# Reading an antibody interface on a DUF596 protein

The target, a DUF596 domain-containing protein from Limnobaculum: MDQFSYDENRRIFFEVLERLIKENRLKLHKKGELFSNSLDEQLTNFHREFPKTKDEMQDGLWFYFDECPAEPVWVLEDGSLEWA

The starting binder, an antibody Fv: VH: DVQLQESGPSLVKPSQTLSLTCSVTGDSVTSRSWSWIRKFPGNRLEYMGYVRSRGSPKYNPSLKSRISITRDTSKNQYYLDLNSVTTEDTATYYCANQAGSYWGQGTLVTVSA VL: DIVLTQSPATLSVTPGNSVSLSCRASQSVSGRLHWYQQKSHESPRLLIKAASILNSGIPSRFSGSGSGTDFTLSINSVETEDFGMYFCQQFYNFPWTFGGGTKLEIK

Every structure and outcome here is computed, and none is measured. Binder residues carry H: or L: for the heavy or light chain and are numbered sequentially along each; target residues have no prefix.

The site is largely acidic. The heavy chain faces Asp55, Glu56, Asp66 and Glu67, along with Gln58. The light chain covers a hydrophobic patch of Leu61, Tyr64 and Phe65, and reaches Lys31 and Glu71. Each step changes the parent, meaning the best design so far, and is compared with it.

## The Tyr64 patch and the Asp55 edge

Step 1. Would passing over L:Arg32→Leu + L:Lys49→Ser mean missing a better binder?

Result: No, predicted binding declines sharply. In the parent, L:Arg32 lies against Tyr64, hydrogen-bonds to its backbone and forms a salt bridge with Glu71, while the framework residue L:Lys49 rests on Leu61. Leucine cannot make those polar links, and serine has little reach. Either loss could matter, but the variant cannot be placed reliably on the target.

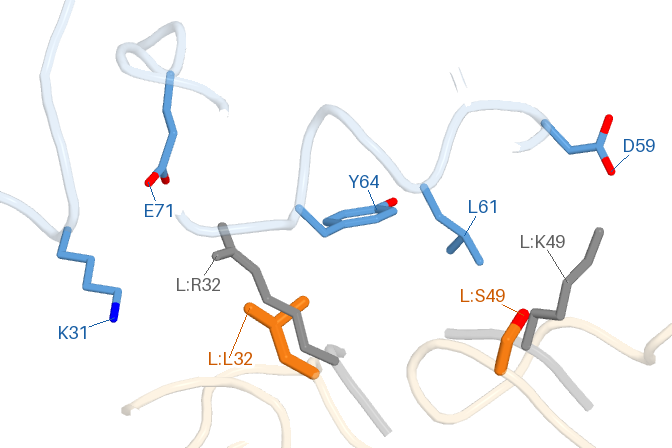
L:Arg32→Leu + L:Lys49→Ser, with old side chains in gray, new ones in orange, and target residues including Leu61, Tyr64 and Glu71 in blue. In every panel, a dashed line is a polar contact in that particular model; only those that persist from model to model count as bonds in the text.

Step 2. Is H:Ser31→His + H:Gln98→Leu predicted to strengthen or weaken binding?

Result: Neither; predicted binding stays about the same, and the parent stays. The histidine keeps serine's contacts and adds a hydrogen bond to Asp55. The leucine still touches Phe65 but gives up glutamine's bond to Gln58. Nearby, Gln58 switches backbone partners from H:Ala99 to H:Ser33, and H:Arg32 gains a salt bridge with Asp59. Gains and losses may simply cancel.

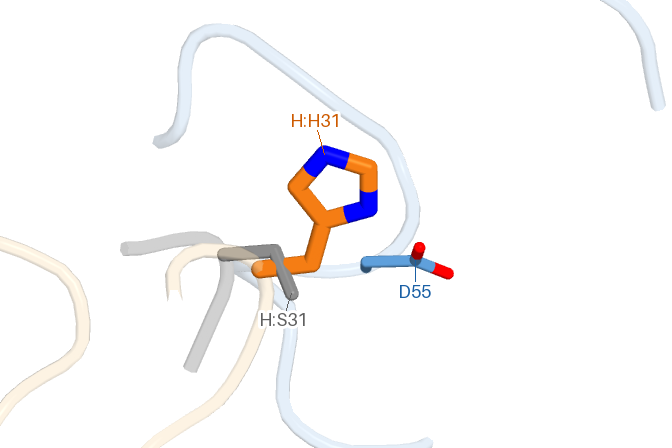
H:Ser31→His beside target Asp55.

Step 3. Does H:Ser53→Ala + L:Arg32→Leu outperform the parent?

Result: No, it is predicted to underperform. Alanine lacks the hydroxyl that H:Ser53 offers Glu56, and leucine again removes the charge that pairs with Glu71. No dependable bound structure emerges. Two setbacks now share L:Arg32→Leu, which suggests that the arginine is useful, although neither isolates it.

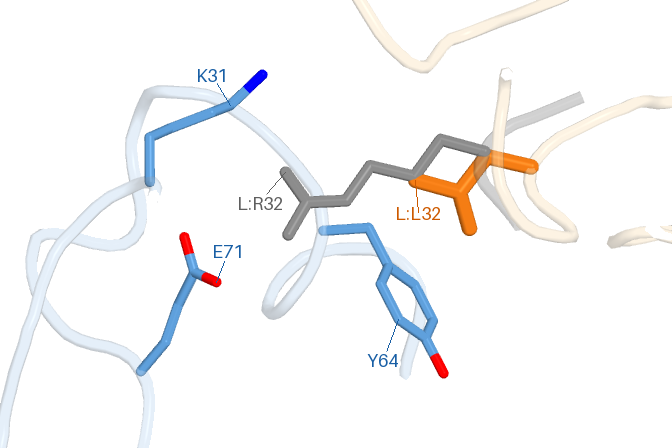
L:Arg32→Leu with target Lys31, Tyr64 and Glu71.

## CDR-L3 and the surrounding loops

Step 4. Is the binder worse than its parent after L:Tyr92→Thr + L:Asn93→Thr?

Result: Yes, it is predicted to bind worse. The parent holds Lys31 through packing and a backbone hydrogen bond from L:Tyr92, plus a hydrogen bond from L:Asn93. Neither threonine keeps a consistent contact, and L:Arg32 loses its bond to the Tyr64 backbone. Two short, branched side chains seem a poor fit for this edge.

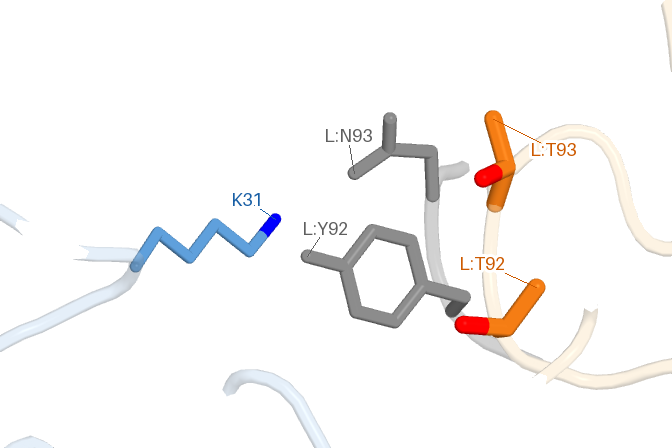
L:Tyr92→Thr + L:Asn93→Thr beside target Lys31.

Step 5. If we drop H:Arg54→Asn + L:Phe91→Lys, do we lose a better binder?

Result: No, expected binding falls steeply. In the parent, H:Arg54 bonds to the backbone of Arg48, Glu49 and Phe50 and pairs with Glu56, while L:Phe91 sits against Tyr64 and Phe65. The variant's placement is uncertain, but asparagine is probably too short for that network, and lysine would bring a charge into a hydrophobic patch.

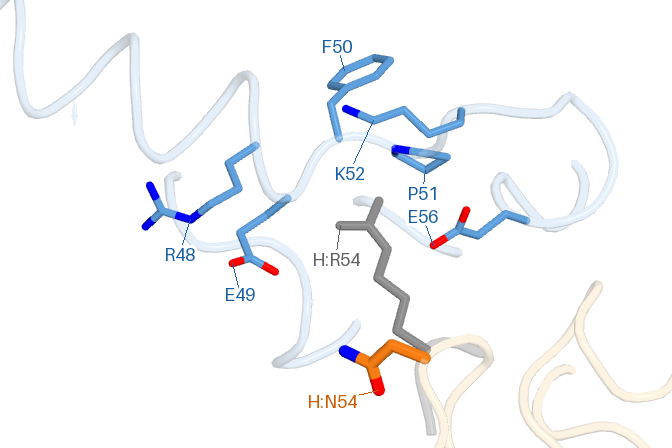
H:Arg54→Asn, overlaid on the parent's pose, with target Arg48, Glu49, Phe50 and Glu56.

Step 6. Should we expect L:Ala50→Val + L:Trp96→Tyr to strengthen or weaken binding?

Result: It is predicted to strengthen it, and both changes carry forward. L:Val50 meets Tyr64 as alanine does, and L:Tyr96 takes over tryptophan's contact with Phe65. Valine may fill the space better, or the smaller ring may sit more comfortably. L:Arg32 also ceases to crowd the like-charged Lys31, while two heavy-chain packing contacts disappear. The contacts do not reveal which change helps.

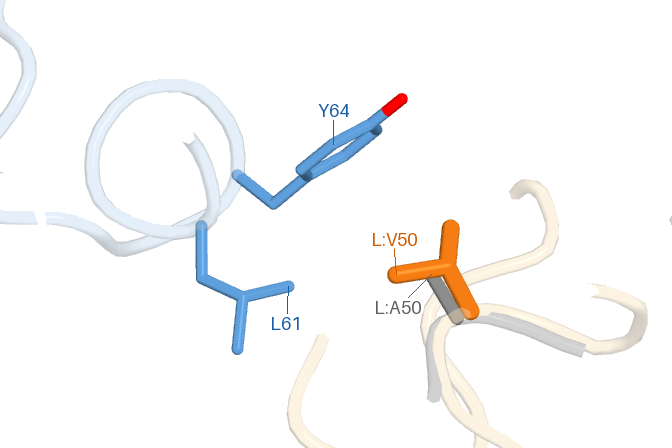
L:Ala50→Val with target Leu61 and Tyr64.

Step 7. Does H:Gln98→Gly + L:Tyr92→Leu bind better than the parent?

Result: No, it underperforms by a wide margin in the prediction. In this parent, H:Gln98 hydrogen-bonds to Gln58 and Glu67 and leans on Phe65. Glycine only grazes Gln58 and Phe65, and L:Leu92 hardly reaches Lys31. Removing the glutamine side chain probably leaves a gap, with the looser hold on Lys31 a possible further cost.

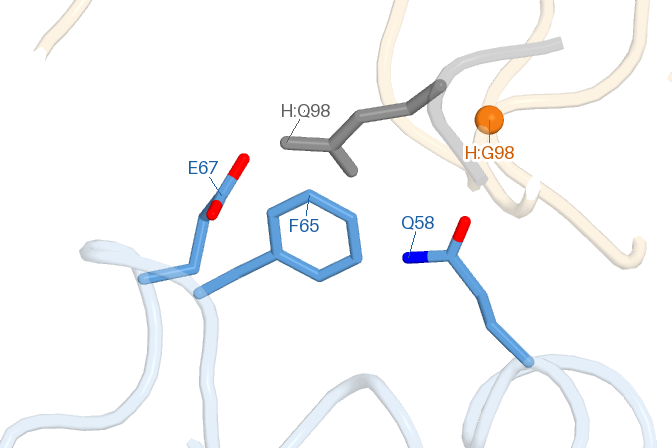
H:Gln98→Gly among target Gln58, Phe65 and Glu67.

Step 8. Does H:Arg32→Lys + L:Phe91→Met leave us with a worse binder?

Result: Yes, modelled binding is much worse. H:Arg32 has only a marginal contact with Asp55 in this parent, and lysine does little more. L:Met91 keeps Phe65 but loses Tyr64, and L:Tyr96 comes off Phe65, although L:Lys49 gains packing against Leu61. The likelier cause is the missing ring at L:91, since a flexible methionine offers less flat surface to two aromatic neighbours.

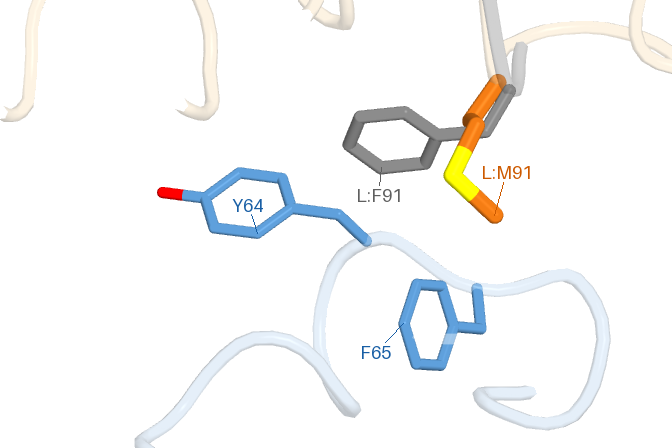
L:Phe91→Met with target Tyr64 and Phe65.

## CDR-H2 and the aromatic patch

Step 9. Would leaving out H:Arg54→Gly cost us a better binder?

Result: No, predicted binding declines. Glycine makes no lasting contact, whereas the parent's arginine bonds to the backbone of Arg48, Glu49 and Phe50 and forms salt bridges with Glu49 and Glu56. This change stands alone, so the loss belongs to this position. Arginine's reach, charge and hydrogen-bond donors appear well matched to this cluster of oxygen atoms.

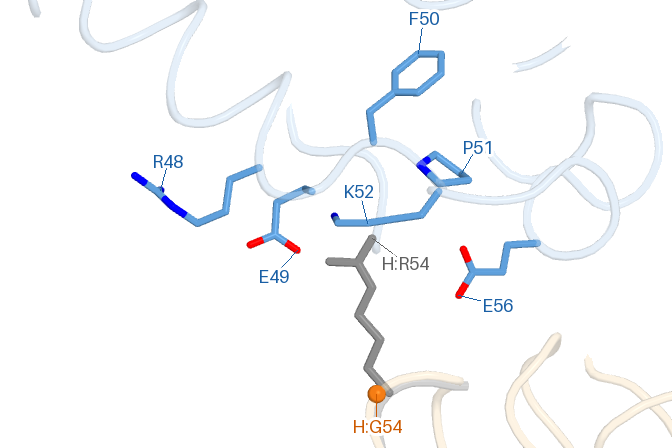
H:Arg54→Gly with target Arg48, Glu49, Phe50 and Glu56.

Step 10. Is H:Arg52→Tyr predicted to tighten or loosen binding?

Result: It is predicted to tighten it, and the variant becomes the parent. Tyrosine gives up arginine's salt bridge with Glu67 but still lies against that residue, and it adds hydrogen bonds to Glu56 and Trp62. H:Arg32 also regains its packing on Asp55. Even on an acidic surface, a rigid ring with a well-placed hydroxyl can apparently be worth more than a charge pair.

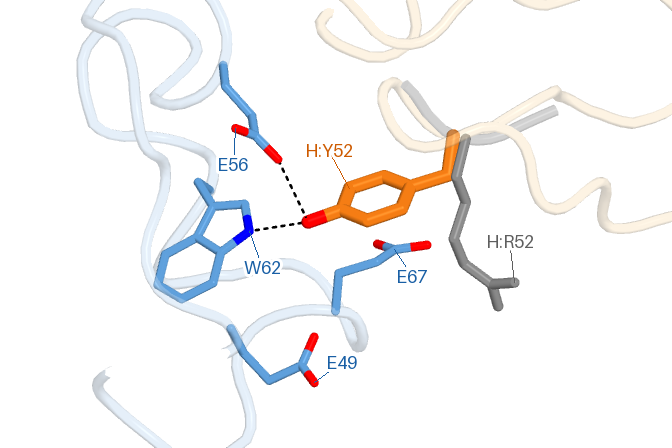
H:Arg52→Tyr among target Glu56, Trp62 and Glu67.

Step 11. Does H:Arg54→Trp + L:Val50→Tyr outperform the parent?

Result: No, its computed binding is far weaker. Tryptophan cannot reproduce arginine's salt bridges with Glu49 and Glu56 or its spread of backbone bonds. Tyrosine may also be too bulky where L:Val50 meets Tyr64. Both explanations are inferences, because the variant settles into no trustworthy arrangement on the target.

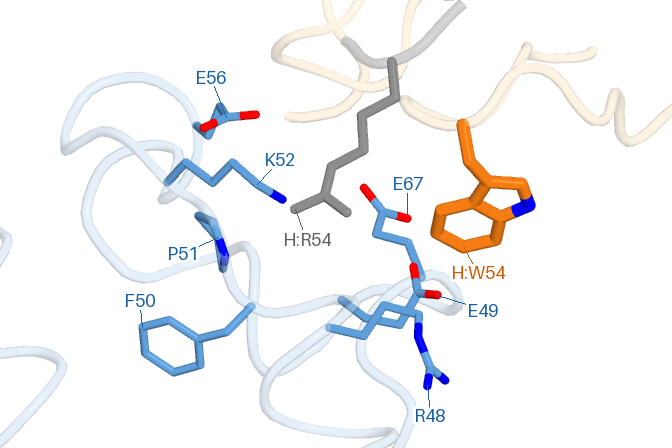
H:Arg54→Trp with target Arg48, Glu49, Phe50 and Glu56.

Step 12. Is the binder worse after H:Arg32→Leu + L:Phe91→Tyr?

Result: No, it is predicted to bind better, and both changes join the parent. H:Leu32 stays against Asp55 without the salt bridge, and L:Tyr91 keeps a ring against both Tyr64 and Phe65. Elsewhere, H:Ser31 gains packing on Asp55 and H:Gln98 a bond to Glu67, while H:Ser53 loses its packing on Glu56. A subtly better fit is plausible, but neither change can take the credit alone.

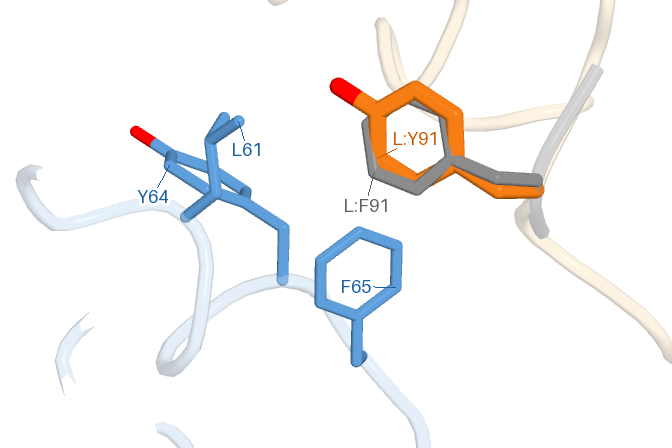
L:Phe91→Tyr with target Leu61, Tyr64 and Phe65.

## Around Lys31 and Glu67

Step 13. Would setting aside L:Asn93→Asp + L:Phe94→Ile mean missing a better binder?

Result: No, predicted binding is about the same, so the parent stays. Aspartate turns the hydrogen bond with Lys31 into a salt bridge, and isoleucine loses phenylalanine's faint contact with Asp66. H:Ser53 lets go of Glu56, and L:Tyr96 of Phe65. The new charge pair may offset these losses, or all may matter little.

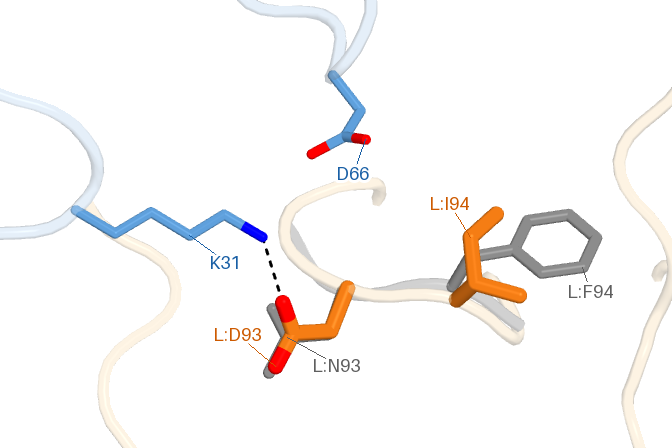
L:Asn93→Asp + L:Phe94→Ile with target Lys31 and Asp66.

Step 14. Does L:Asn93→Asp by itself strengthen or weaken binding?

Result: Neither; modelled binding hardly moves, and the change is not kept. The salt bridge with Lys31 again replaces the hydrogen bond, now with no other contacts changing. Charged groups must shed some water to pair up, which may explain why the bridge brings no clear gain.

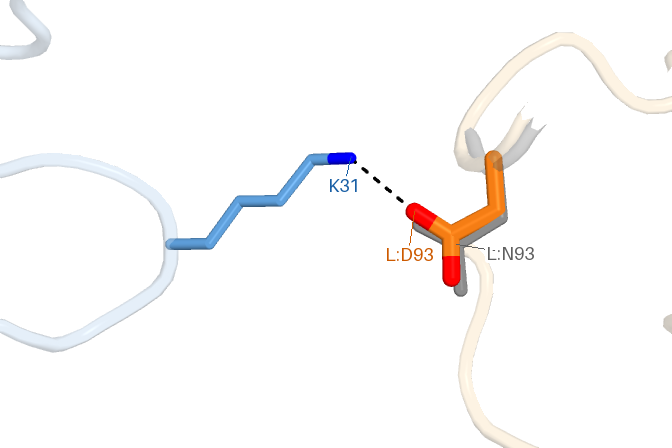
L:Asn93→Asp beside target Lys31.

Step 15. Does H:Tyr52→His + L:Phe94→Gln outdo the parent?

Result: No, it is expected to bind less well. Histidine still touches Glu67 but loses tyrosine's bonds to Glu56 and Trp62. The bond from H:Ser53 to Glu56 and the salt bridge from H:Lys58 to Asp66 also go. Since L:94 only brushes Asp66 with either side chain, the shorter reach at H:52 is the more likely cause.

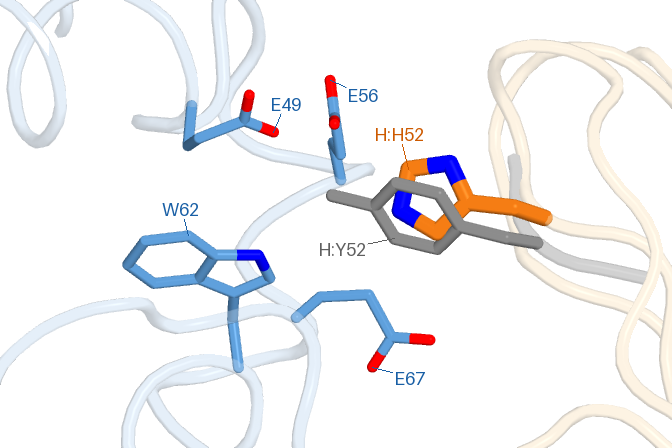
H:Tyr52→His among target Glu56, Trp62 and Glu67.

Step 16. Is binding poorer after L:His34→Leu + L:Asn93→Gln?

Result: Yes, it is predicted to be poorer. L:His34 rests on Leu61, and leucine fails to hold that contact despite being hydrophobic. Glutamine, one carbon longer than asparagine, loses the hydrogen bond to Lys31. Shape and length seem to count here, though the two effects cannot be separated.

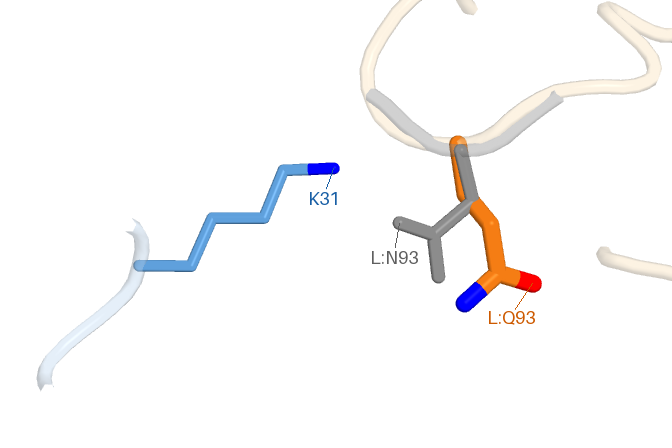
L:Asn93→Gln beside target Lys31.

Step 17. If we discard H:Gln98→Lys, do we miss a better binder?

Result: No, predicted binding declines. Lysine keeps the Phe65 contact and forms a salt bridge with Glu67, but it loses glutamine's hydrogen bond to Gln58. H:Tyr52 also loses its bonds to Glu56 and Trp62. Leucine at H:98 is tolerated in the pair of step 2, so the cost may come more from the charge disturbing its neighbours than from the missing amide.

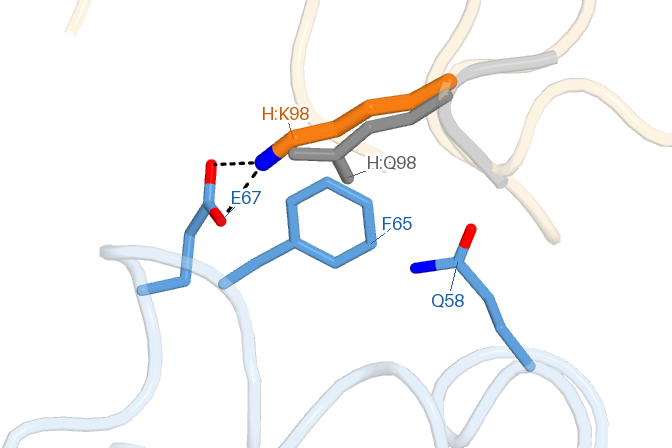
H:Gln98→Lys among target Gln58, Phe65 and Glu67.

## The whole interface

The best design is the one from step 12: VH: DVQLQESGPSLVKPSQTLSLTCSVTGDSVTSLSWSWIRKFPGNRLEYMGYVYSRGSPKYNPSLKSRISITRDTSKNQYYLDLNSVTTEDTATYYCANQAGSYWGQGTLVTVSA VL: DIVLTQSPATLSVTPGNSVSLSCRASQSVSGRLHWYQQKSHESPRLLIKVASILNSGIPSRFSGSGSGTDFTLSINSVETEDFGMYFCQQYYNFPYTFGGGTKLEIK

It carries H:Arg32→Leu + H:Arg52→Tyr + L:Ala50→Val + L:Phe91→Tyr + L:Trp96→Tyr. It is predicted to bind far better than the starting design, and its interface is modelled with confidence.

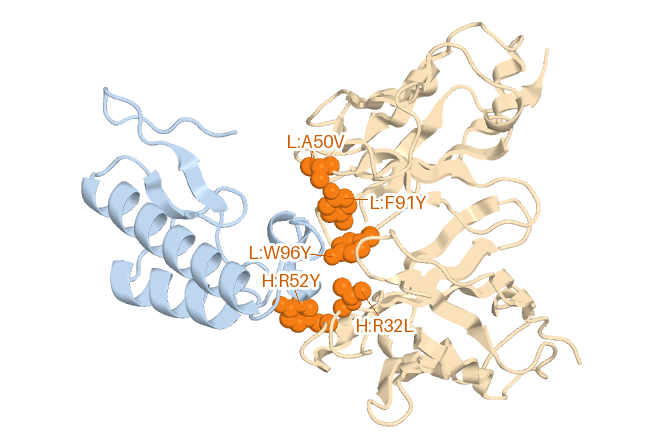
The final complex, with the target in pale blue, the binder in pale orange and side chains that differ from the start as orange spheres.

What, then, does this target want? On the acidic face, the predictions favor arginine at H:54, reaching Glu49, Glu56 and the nearby backbone, and tyrosine at H:52, linking Glu56 and Trp62 while resting on Glu67. Single changes support both choices. At H:98 they favor a neutral side chain large enough to meet Phe65, with glutamine also bonding to Gln58 and Glu67.

On the hydrophobic patch, where the evidence comes from paired changes, they favor tyrosines at L:91 and L:96, a compact valine at L:50, histidine at L:34 against Leu61, and arginine at L:32 spanning Tyr64 and Glu71. Lys31 is well served by L:Tyr92 with either asparagine or aspartate at L:93.

The predictions argue against cutting H:54 or H:98 back to glycine, removing the ring at L:91, or adding positive charge merely because the site is acidic. The salt bridges introduced at L:93 and H:98 bring no predicted gain, while two of the improvements give one up. Fit and hydrogen-bond geometry appear to be better guides here than charge alone.